# Mutations in a minibinder against a Treponema VWA domain-containing protein

The target was a VWA domain-containing protein from Treponema.

Target sequence: MTKVLVVIDNSGSMFCLSKSDILESICRSIYLHEDIEADYYRWDTSITRIDYQNEELIKDVKGTANLGALVDFIEQQVVGNIILLTDGYIDGDKTDLNRILKENKEIKVRLVGVGADWNSVVSSQLFPPSFIAENKTWYIFNTLELDAALDSFLEV

Starting binder sequence: DRRRRRREIREKLRIALRALHIVQARLYRFRRRRDDDDDDDDKEEEKELEAQIEYLIALFRILVRAVP

Here is the predicted structure of the unmutated complex.
């Protein structure tokens, strides 16, 4: 079993274009994966753990996904596999996030873009430019590429 | 067994998600074009795409409740 931390963007843009239903589908697919053990987190002004089977994945929470909260969350991990579920409409200074990803190479972060209108340009800015220039497809996946993102955490 | 059922449900979710993504991508491109120049045929096609999305969302809600 491979442990994965699922961080779910709960900001206002995620409530458009059926993104909440897409999130439910993605999270159910992760939950049913025979080789994955997942913990789920809701991300807006803070990152809070949710009990997937007993709580809603997202609530009617308005605001933006706070990058400082994400940085703090990642820095608390010693070793881990993190999957970000977001539509990529993320505002703010990405400098600290880029820095900690370069400094903490033992933490694997993958982004799965949610929705047909997801912002791949802003999503790629969350990662160090060198990471993206070398292999964007190792870090950023569209909505249909969930299994490719999960496979990047699995040992063969 | 339970592993087979889990894989079956995950496969159905993948298929439904692909269909939804395709329809939404068409609607998204359609709406960008529509903002520039709109007519009655465009309105009818938009309604059809929205109906397909509603159908697929209902299917999703069934599939996410499926117990292996």
């Amino acid at each position: 079993m491979t442990k994965v931390l699922v961080v779910i963007d709960n900001s206002g843009s995620m409530f458009c274009l059926s993104k909440s239903d897409i999130l439910e589908s993605i999270c159910r697919s992760i939950y049913l994966h025979e080789d994955i053990e997942a913990d789920y987190y809701r991300w807006d002004t803070s990152i809070t753990r949710i009990d997937y089977q007993n709580e809603e994945l997202i609530k009617d929470v308005k605001g933006t996904a706070n990058l400082g909260a994400l940085v703090d969350f990642i820095e608390q991990q010693v070793v881990g596999n993190i999957i970000l579920l977001t539509d990529g409409y993320i505002d703010g200074d990405k400098t600290d996030l880029n820095r900690i990803l370069k400094e903490n190479k033992e933490i694997k972060v993958r982004l799965v873009g949610v929705g047909a209108d997801w912002n791949s340009v802003v999503s790629s800015q969350l990662f160090p430019p060198s990471f993206i220039a070398e292999n964007k497809t190792w870090y950023i996946f569209n909505t249909l590429e969930l299994d490719a993102a999960l496979d990047s955490f699995l040992e063969v | 067994d339970r592993r087979r059922r889990r894989r079956e449900i995950r496969e159905k979710l993948r298929i439904a998600l692909r269909a939804l993504h395709i329809v939404q991508a068409r609607l998204y491109r359609f709406r960008r074009r529509r903002d520039d120049d709109d007519d009655d045929d465009d309105k009818e096609e938009e309604k059809e795409l929205e109906a397909q999305i509603e159908y697929l969302i209902a299917l999703f809600r069934i599939l996410v409740r499926a117990v292996p």

All structures and outcomes here were computed predictions of the interface, and none was measured in a laboratory.

## 1. Leu17Lys + His21Phe + Gln24Arg

In the binder's first helix, Leu17 touched target Ile22, Thr143 and Leu144, His21 touched Leu144, and Gln24 hydrogen-bonded to the backbone of target Leu17. The takeaway for this mutant was that predicted binding deteriorated sharply, so the starting design remained the parent. No reliable complex emerged. Placing lysine's charge in a largely nonpolar patch may have been costly, although the three effects could not be separated.

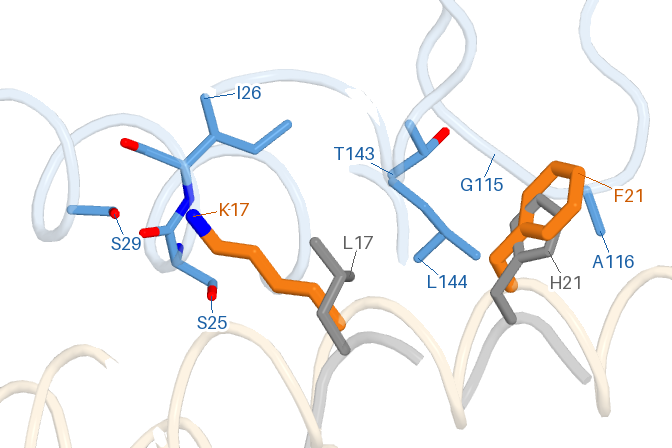
Leu17Lys and His21Phe overlaid on the parent's pose near target Ser25, Thr143 and Leu144, with old side chains gray, new ones orange and target residues blue. Here and below, any dashes link polar atoms that lie close in one sampled model; some don't hold up in repeat predictions, and the text doesn't count them.

## 2. Ile53Arg

Ile53, in the binder's second helix, only grazed target Ser18. Modeling suggested that the mutant gained affinity, and it became the parent. Arg53 hydrogen-bonded to Ser18, and the backbone of binder Ala66 gained a hydrogen bond to target Arg28. A long polar side chain probably suited the serine hydroxyl better than isoleucine, which cannot bond to it.

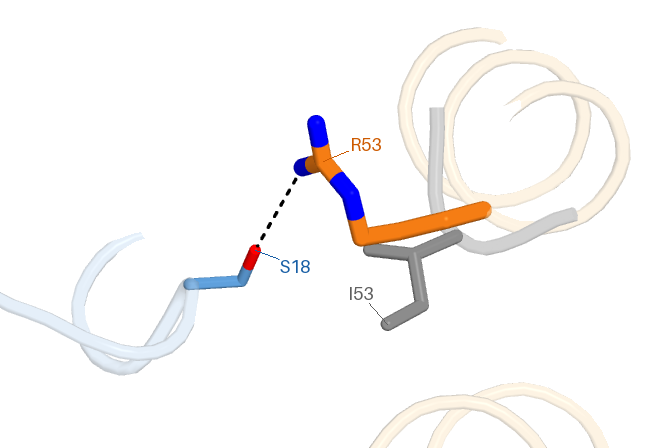
Ile53Arg beside target Ser18.

## 3. His21Leu + Pro68Val

Binder His21 rested against target Leu144, and the C-terminal Pro68 against target Leu32. The pair was predicted to be neutral for binding, and the parent was kept. Leu21 reached target Gly115, Ala116 and Thr143 as well as Leu144, while Val68 preserved the Leu32 contact. The broader contact brought no evident benefit in this combination.

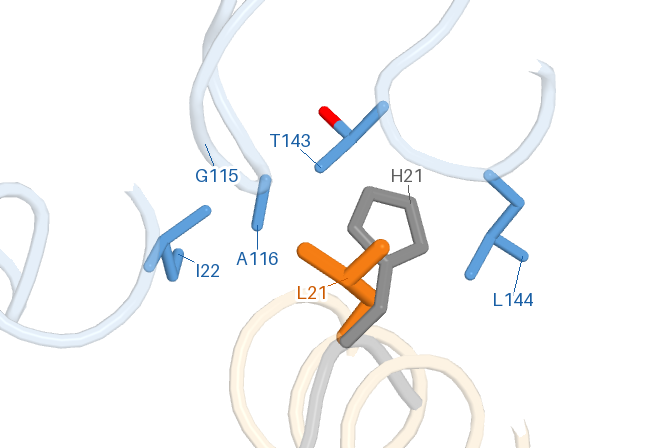
His21Leu among target Gly115, Ala116, Thr143 and Leu144.

## 4. Arg14Gln + Asp36Ala

Arg14, in the binder's first helix, had marginal contact with target Asp147, and the loop residue Asp36 had no persistent contact. These mutations were predicted to leave the binder binding less tightly and were not retained. Gln14 hydrogen-bonded to Asp147, while Ala36 stayed clear of the target. The contacts did not explain the decline.

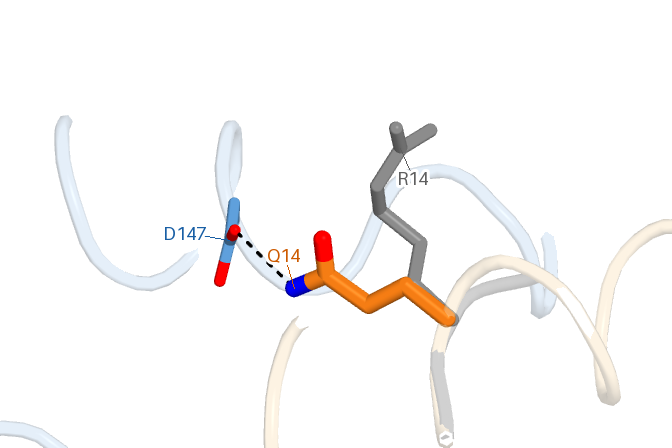
Arg14Gln beside target Asp147.

## 5. Arg14Gln + His21Leu

In the parent, Arg14 skimmed target Asp147 and His21 touched target Leu144. Here, predicted binding held steady, and the parent stood. Gln14 hydrogen-bonded to the Leu144 backbone, and Leu21 met target Gly115, Thr143 and Leu144. These gains may have been offset elsewhere, as binder Leu13 lost contact with target Ser29 and binder Val64 no longer lay against target Arg28.

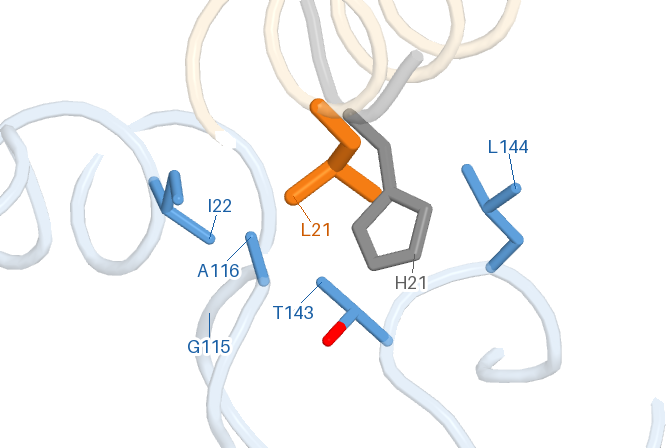
His21Leu near target Gly115, Thr143 and Leu144.

## 6. Leu13Phe + Gln24Met

Leu13, in the binder's first helix, lay against target Ser25, Arg28 and Ser29, while Gln24 hydrogen-bonded to target Ser18 and the backbone of target Leu17. Modeling indicated a large loss of affinity, and the mutant was discarded. Its placement on the target was uncertain. Phenylalanine may have crowded the target helix, and methionine could not replace glutamine's hydrogen bonds.

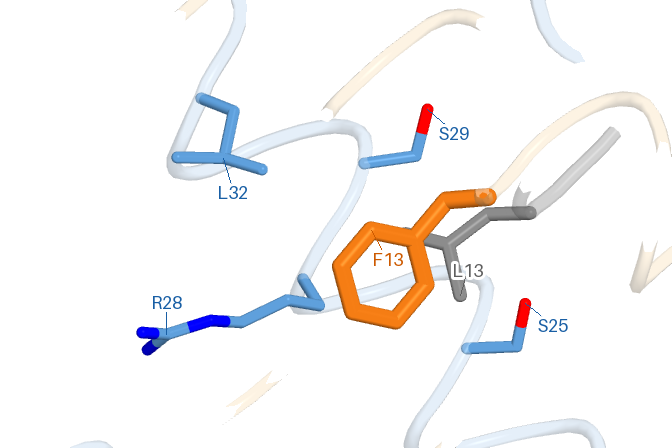
Leu13Phe near target Ser25, Arg28, Ser29 and Leu32.

## 7. Arg6Lys + Arg7Gly + Arg61Glu

Binder Arg6 touched target Leu32 and hydrogen-bonded to the backbones of Tyr31 and Leu32. Binder Arg7 and Arg61 formed salt bridges with target Glu34 and Asp21, respectively. The combination was predicted to be highly detrimental to binding and was dropped. No dependable binding arrangement was found. Plausible causes included losing both salt bridges, placing glutamate opposite Asp21, and loosening the first helix with glycine.

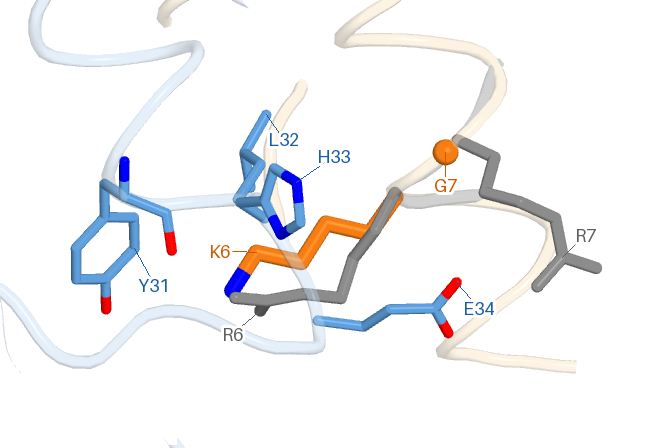
Arg6Lys and Arg7Gly overlaid on the parent's pose near target Tyr31, Leu32, His33 and Glu34.

## 8. His21Leu + Phe60Leu

Binder His21 contacted target Leu144, and Phe60, in the second helix, lay against target Asp21 and Ser25. The mutant was predicted to bind more tightly and became the parent. Leu21 spread across target Gly115, Ala116, Thr143 and Leu144, whereas Leu60 only brushed Ser25. Binder Ile57 gained contact with target Ser18, and Val67 with Arg28 and Tyr31, although some first-helix contacts lapsed. Since earlier Leu21 mutants were neutral, the smaller residue at 60 may have helped the helices settle, but it was never tested alone.

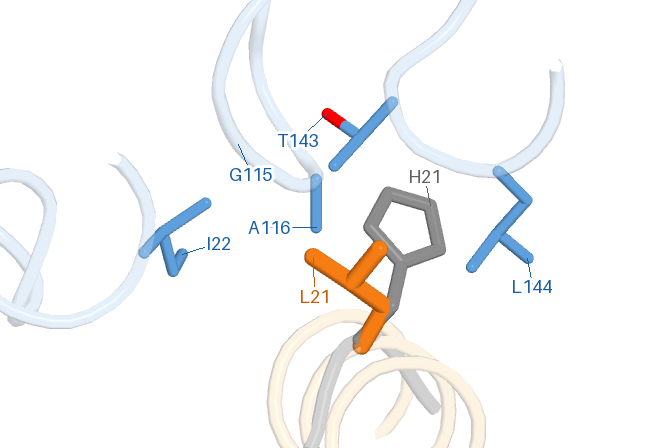
His21Leu with target Ile22, Gly115, Ala116, Thr143 and Leu144.

## 9. Arg18His

Arg18, in the binder's first helix, leaned on target Leu144. The upshot was that predicted binding stayed about the same, and Arg18 was kept. His18 made the same contact, suggesting that either side chain could cover this leucine and that arginine's charge mattered little.

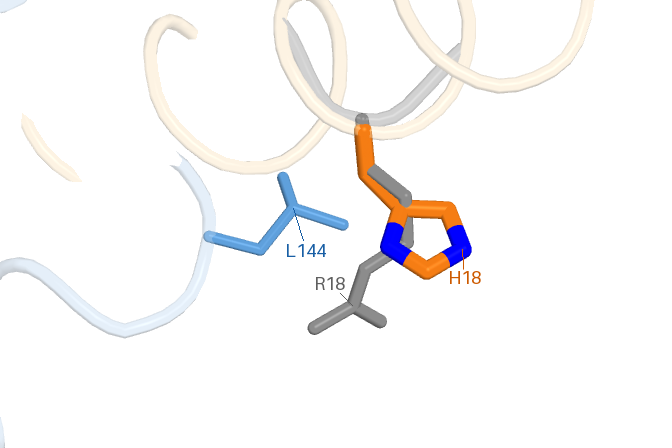
Arg18His beside target Leu144.

## 10. Leu13Glu

In the current parent, binder Leu13 sat against target Ser25. Modeling suggested that the mutant lost much of its affinity, so it was not adopted. Glu13 touched target Arg28 and formed a salt bridge with it, but binder Leu20 lost target Ile22 and binder Leu21 lost Gly115. The salt bridge apparently could not repay the cost of replacing a nonpolar side chain with a charge inside the interface.

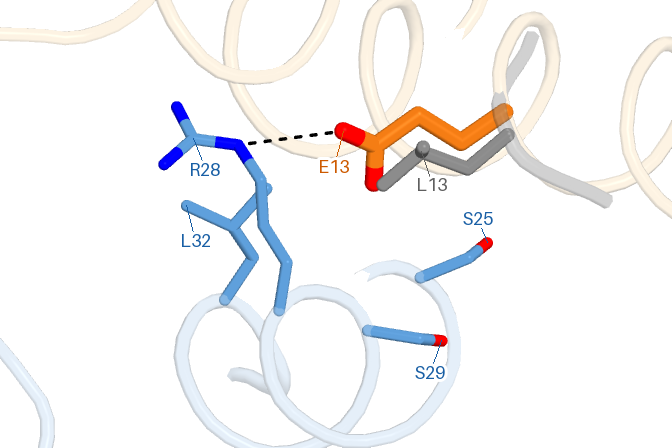
Leu13Glu near target Ser25, Arg28, Ser29 and Leu32.

## 11. Ile9Asp + Arg61Leu + Val64His

Binder Ile9 touched target Leu32. In the second helix, Arg61 formed a salt bridge with target Asp21, and Val64 lay against target Glu24 and Arg28. Relative to the parent, this set was predicted to be very harmful to binding and was abandoned. The complex could not be modeled with confidence. Any of the changes could have contributed, since two made nonpolar contact residues polar and the third removed a charge pair.

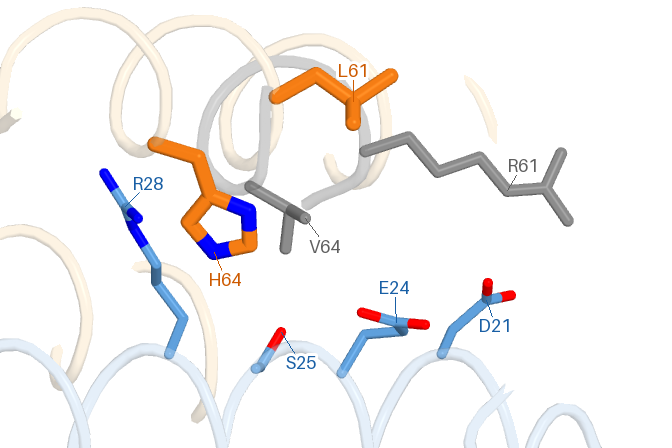
Val64His and Arg61Leu near target Asp21, Glu24, Ser25 and Arg28.

## 12. Leu17Glu

Binder Leu17 contacted target Ile22 and Thr143. The mutation was expected to weaken binding, and the parent was retained. Glu17 instead lay against target Ser25 and hydrogen-bonded to Ser25, Ser29 and the Ile26 backbone, while binder Leu13 lost its Ser25 contact. The new bonds seemingly did not compensate for desolvating a carboxylate and giving up nonpolar contact with Ile22.

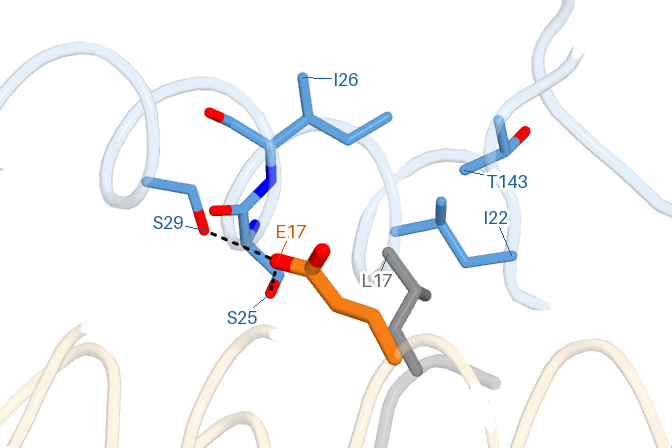
Leu17Glu among target Ile22, Ser25, Ile26, Ser29 and Thr143.

## 13. Leu13Ala + Arg61Glu

Binder Leu13 touched target Ser25, and Arg61 paired with target Asp21. The result was a steep fall in predicted binding, leaving the parent in place. The mutant had no well-defined position on the target. Alanine may have left a gap, and glutamate may have repelled Asp21, but neither effect was isolated.

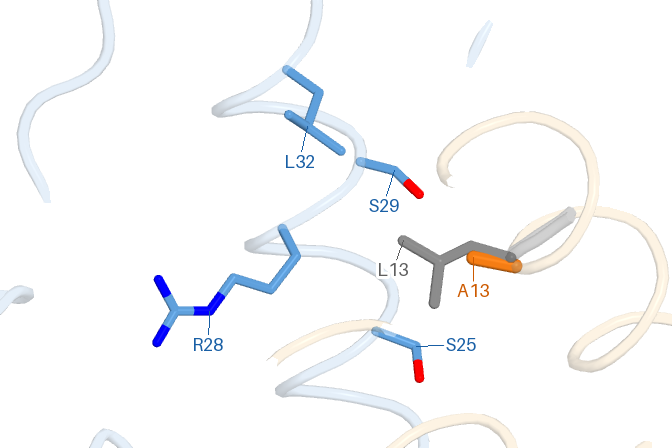
Leu13Ala overlaid on the parent's pose near target Ser25, Arg28, Ser29 and Leu32.

## 14. Ile9Val + Arg10Tyr

Binder Ile9 touched target Leu32. Its neighbor Arg10 contacted target Ser29, Leu32 and His33, hydrogen-bonded to the Ser29 backbone and formed a salt bridge with Asp147. Modeling pointed to reduced affinity, and the pair was set aside. Val9 still reached Leu32, and Tyr10 touched Ser29 and Leu32 but made neither polar interaction. Losing those interactions was a plausible cause, although the shorter valine may also have contributed.

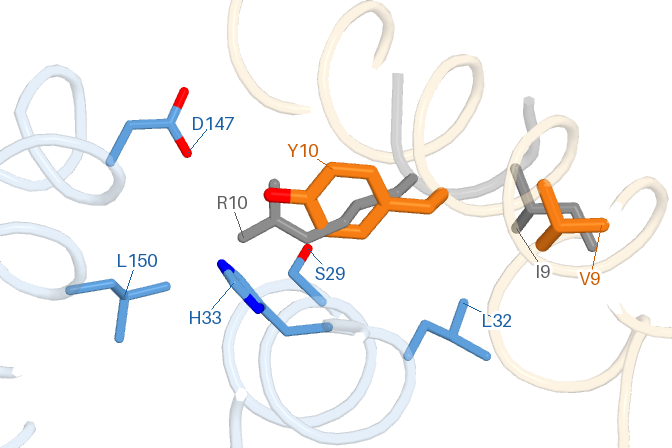
Arg10Tyr and Ile9Val near target Ser29, Leu32, His33 and Asp147.

## 15. Arg14Gln + Gln24Asp + Pro68Val

Binder Arg14 grazed target Asp147, Gln24 hydrogen-bonded to the backbone of target Leu17, and Pro68 lightly touched target Tyr31 and Leu32. Together, the mutations were predicted to be beneficial for binding, and this mutant became the parent. Gln14 hydrogen-bonded to the target Leu144 backbone, Asp24 hydrogen-bonded to target Ser18, and Val68 settled against Leu32. The backbones of binder Val64 and Ala66 also gained hydrogen bonds to target Arg28. Both ends of the interface may have been better secured, but no single mutation could be credited.

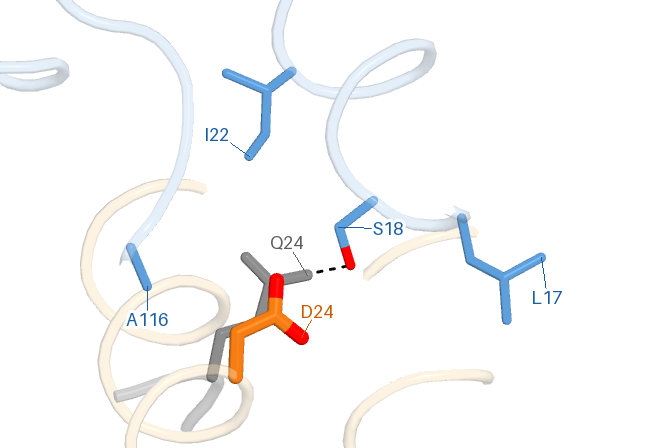
Gln24Asp near target Leu17, Ser18, Ile22 and Ala116.

## 16. Arg29Gly + Arg32Lys + Lys47Ala

Binder Arg29 and Arg32, in the first helix, and Lys47, in the second, had no lasting contact with the target. The mutant was predicted to bind about as tightly as the parent, which was kept. The new residues also stayed off the target, which presumably explained the tolerance, although contacts shifted around binder Leu17 and Leu20.

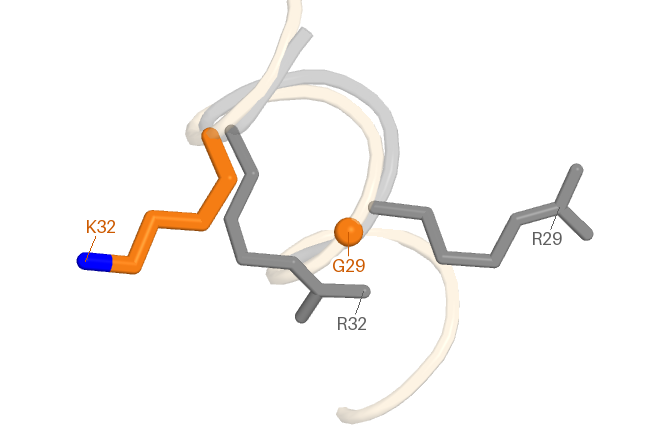
Arg29Gly and Arg32Lys, with no target residue close enough to be drawn.

## What the predictions favored

The best design was mutant 15, carrying Arg14Gln + His21Leu + Gln24Asp + Ile53Arg + Phe60Leu + Pro68Val. Its interface was modeled with confidence, and its predicted binding was far better than that of the starting design.

Final binder sequence: DRRRRRREIREKLQIALRALLIVDARLYRFRRRRDDDDDDDDKEEEKELEAQREYLIALLRILVRAVV

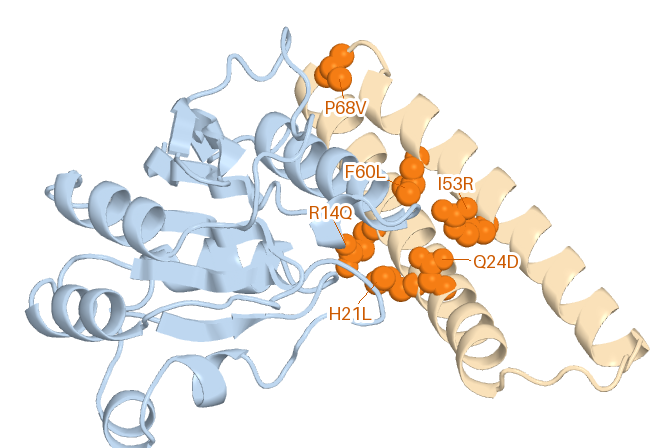
The final complex, with the target pale blue, the binder pale orange and side chains differing from the start shown as orange spheres.

The predictions favored aliphatic side chains along the binder's first helix: Leu13 against target Ser25, Arg28 and Ser29, and Leu17 against Ile22. Glutamate alone at either position lowered predicted binding despite new polar bonds, and the mutants with Phe13 or Ala13 also fared badly. Binder Leu21 covered target Gly115, Ala116, Thr143 and Leu144, though its benefit appeared only together with Leu60. Binder Ile9 and Val68 supplied nonpolar contact with target Leu32.

Around this core, the predictions favored polar side chains matched to their partners. Binder Arg53, hydrogen-bonded to target Ser18, was the only gain traced to a single mutation. Binder Asp24 at Ser18 and Gln14 at the Leu144 backbone were supported as part of a combination. Binder Arg7, Arg10 and Arg61 paired with target Glu34, Asp147 and Asp21, respectively, and every mutant that replaced one of them did worse, though always alongside other changes.

Binder positions 18, 29, 32 and 47 tolerated the substitutions tried. The predictions argued mainly against putting charge at 13 or 17, changing the size of Leu13, and removing the arginines that faced the target's acidic residues.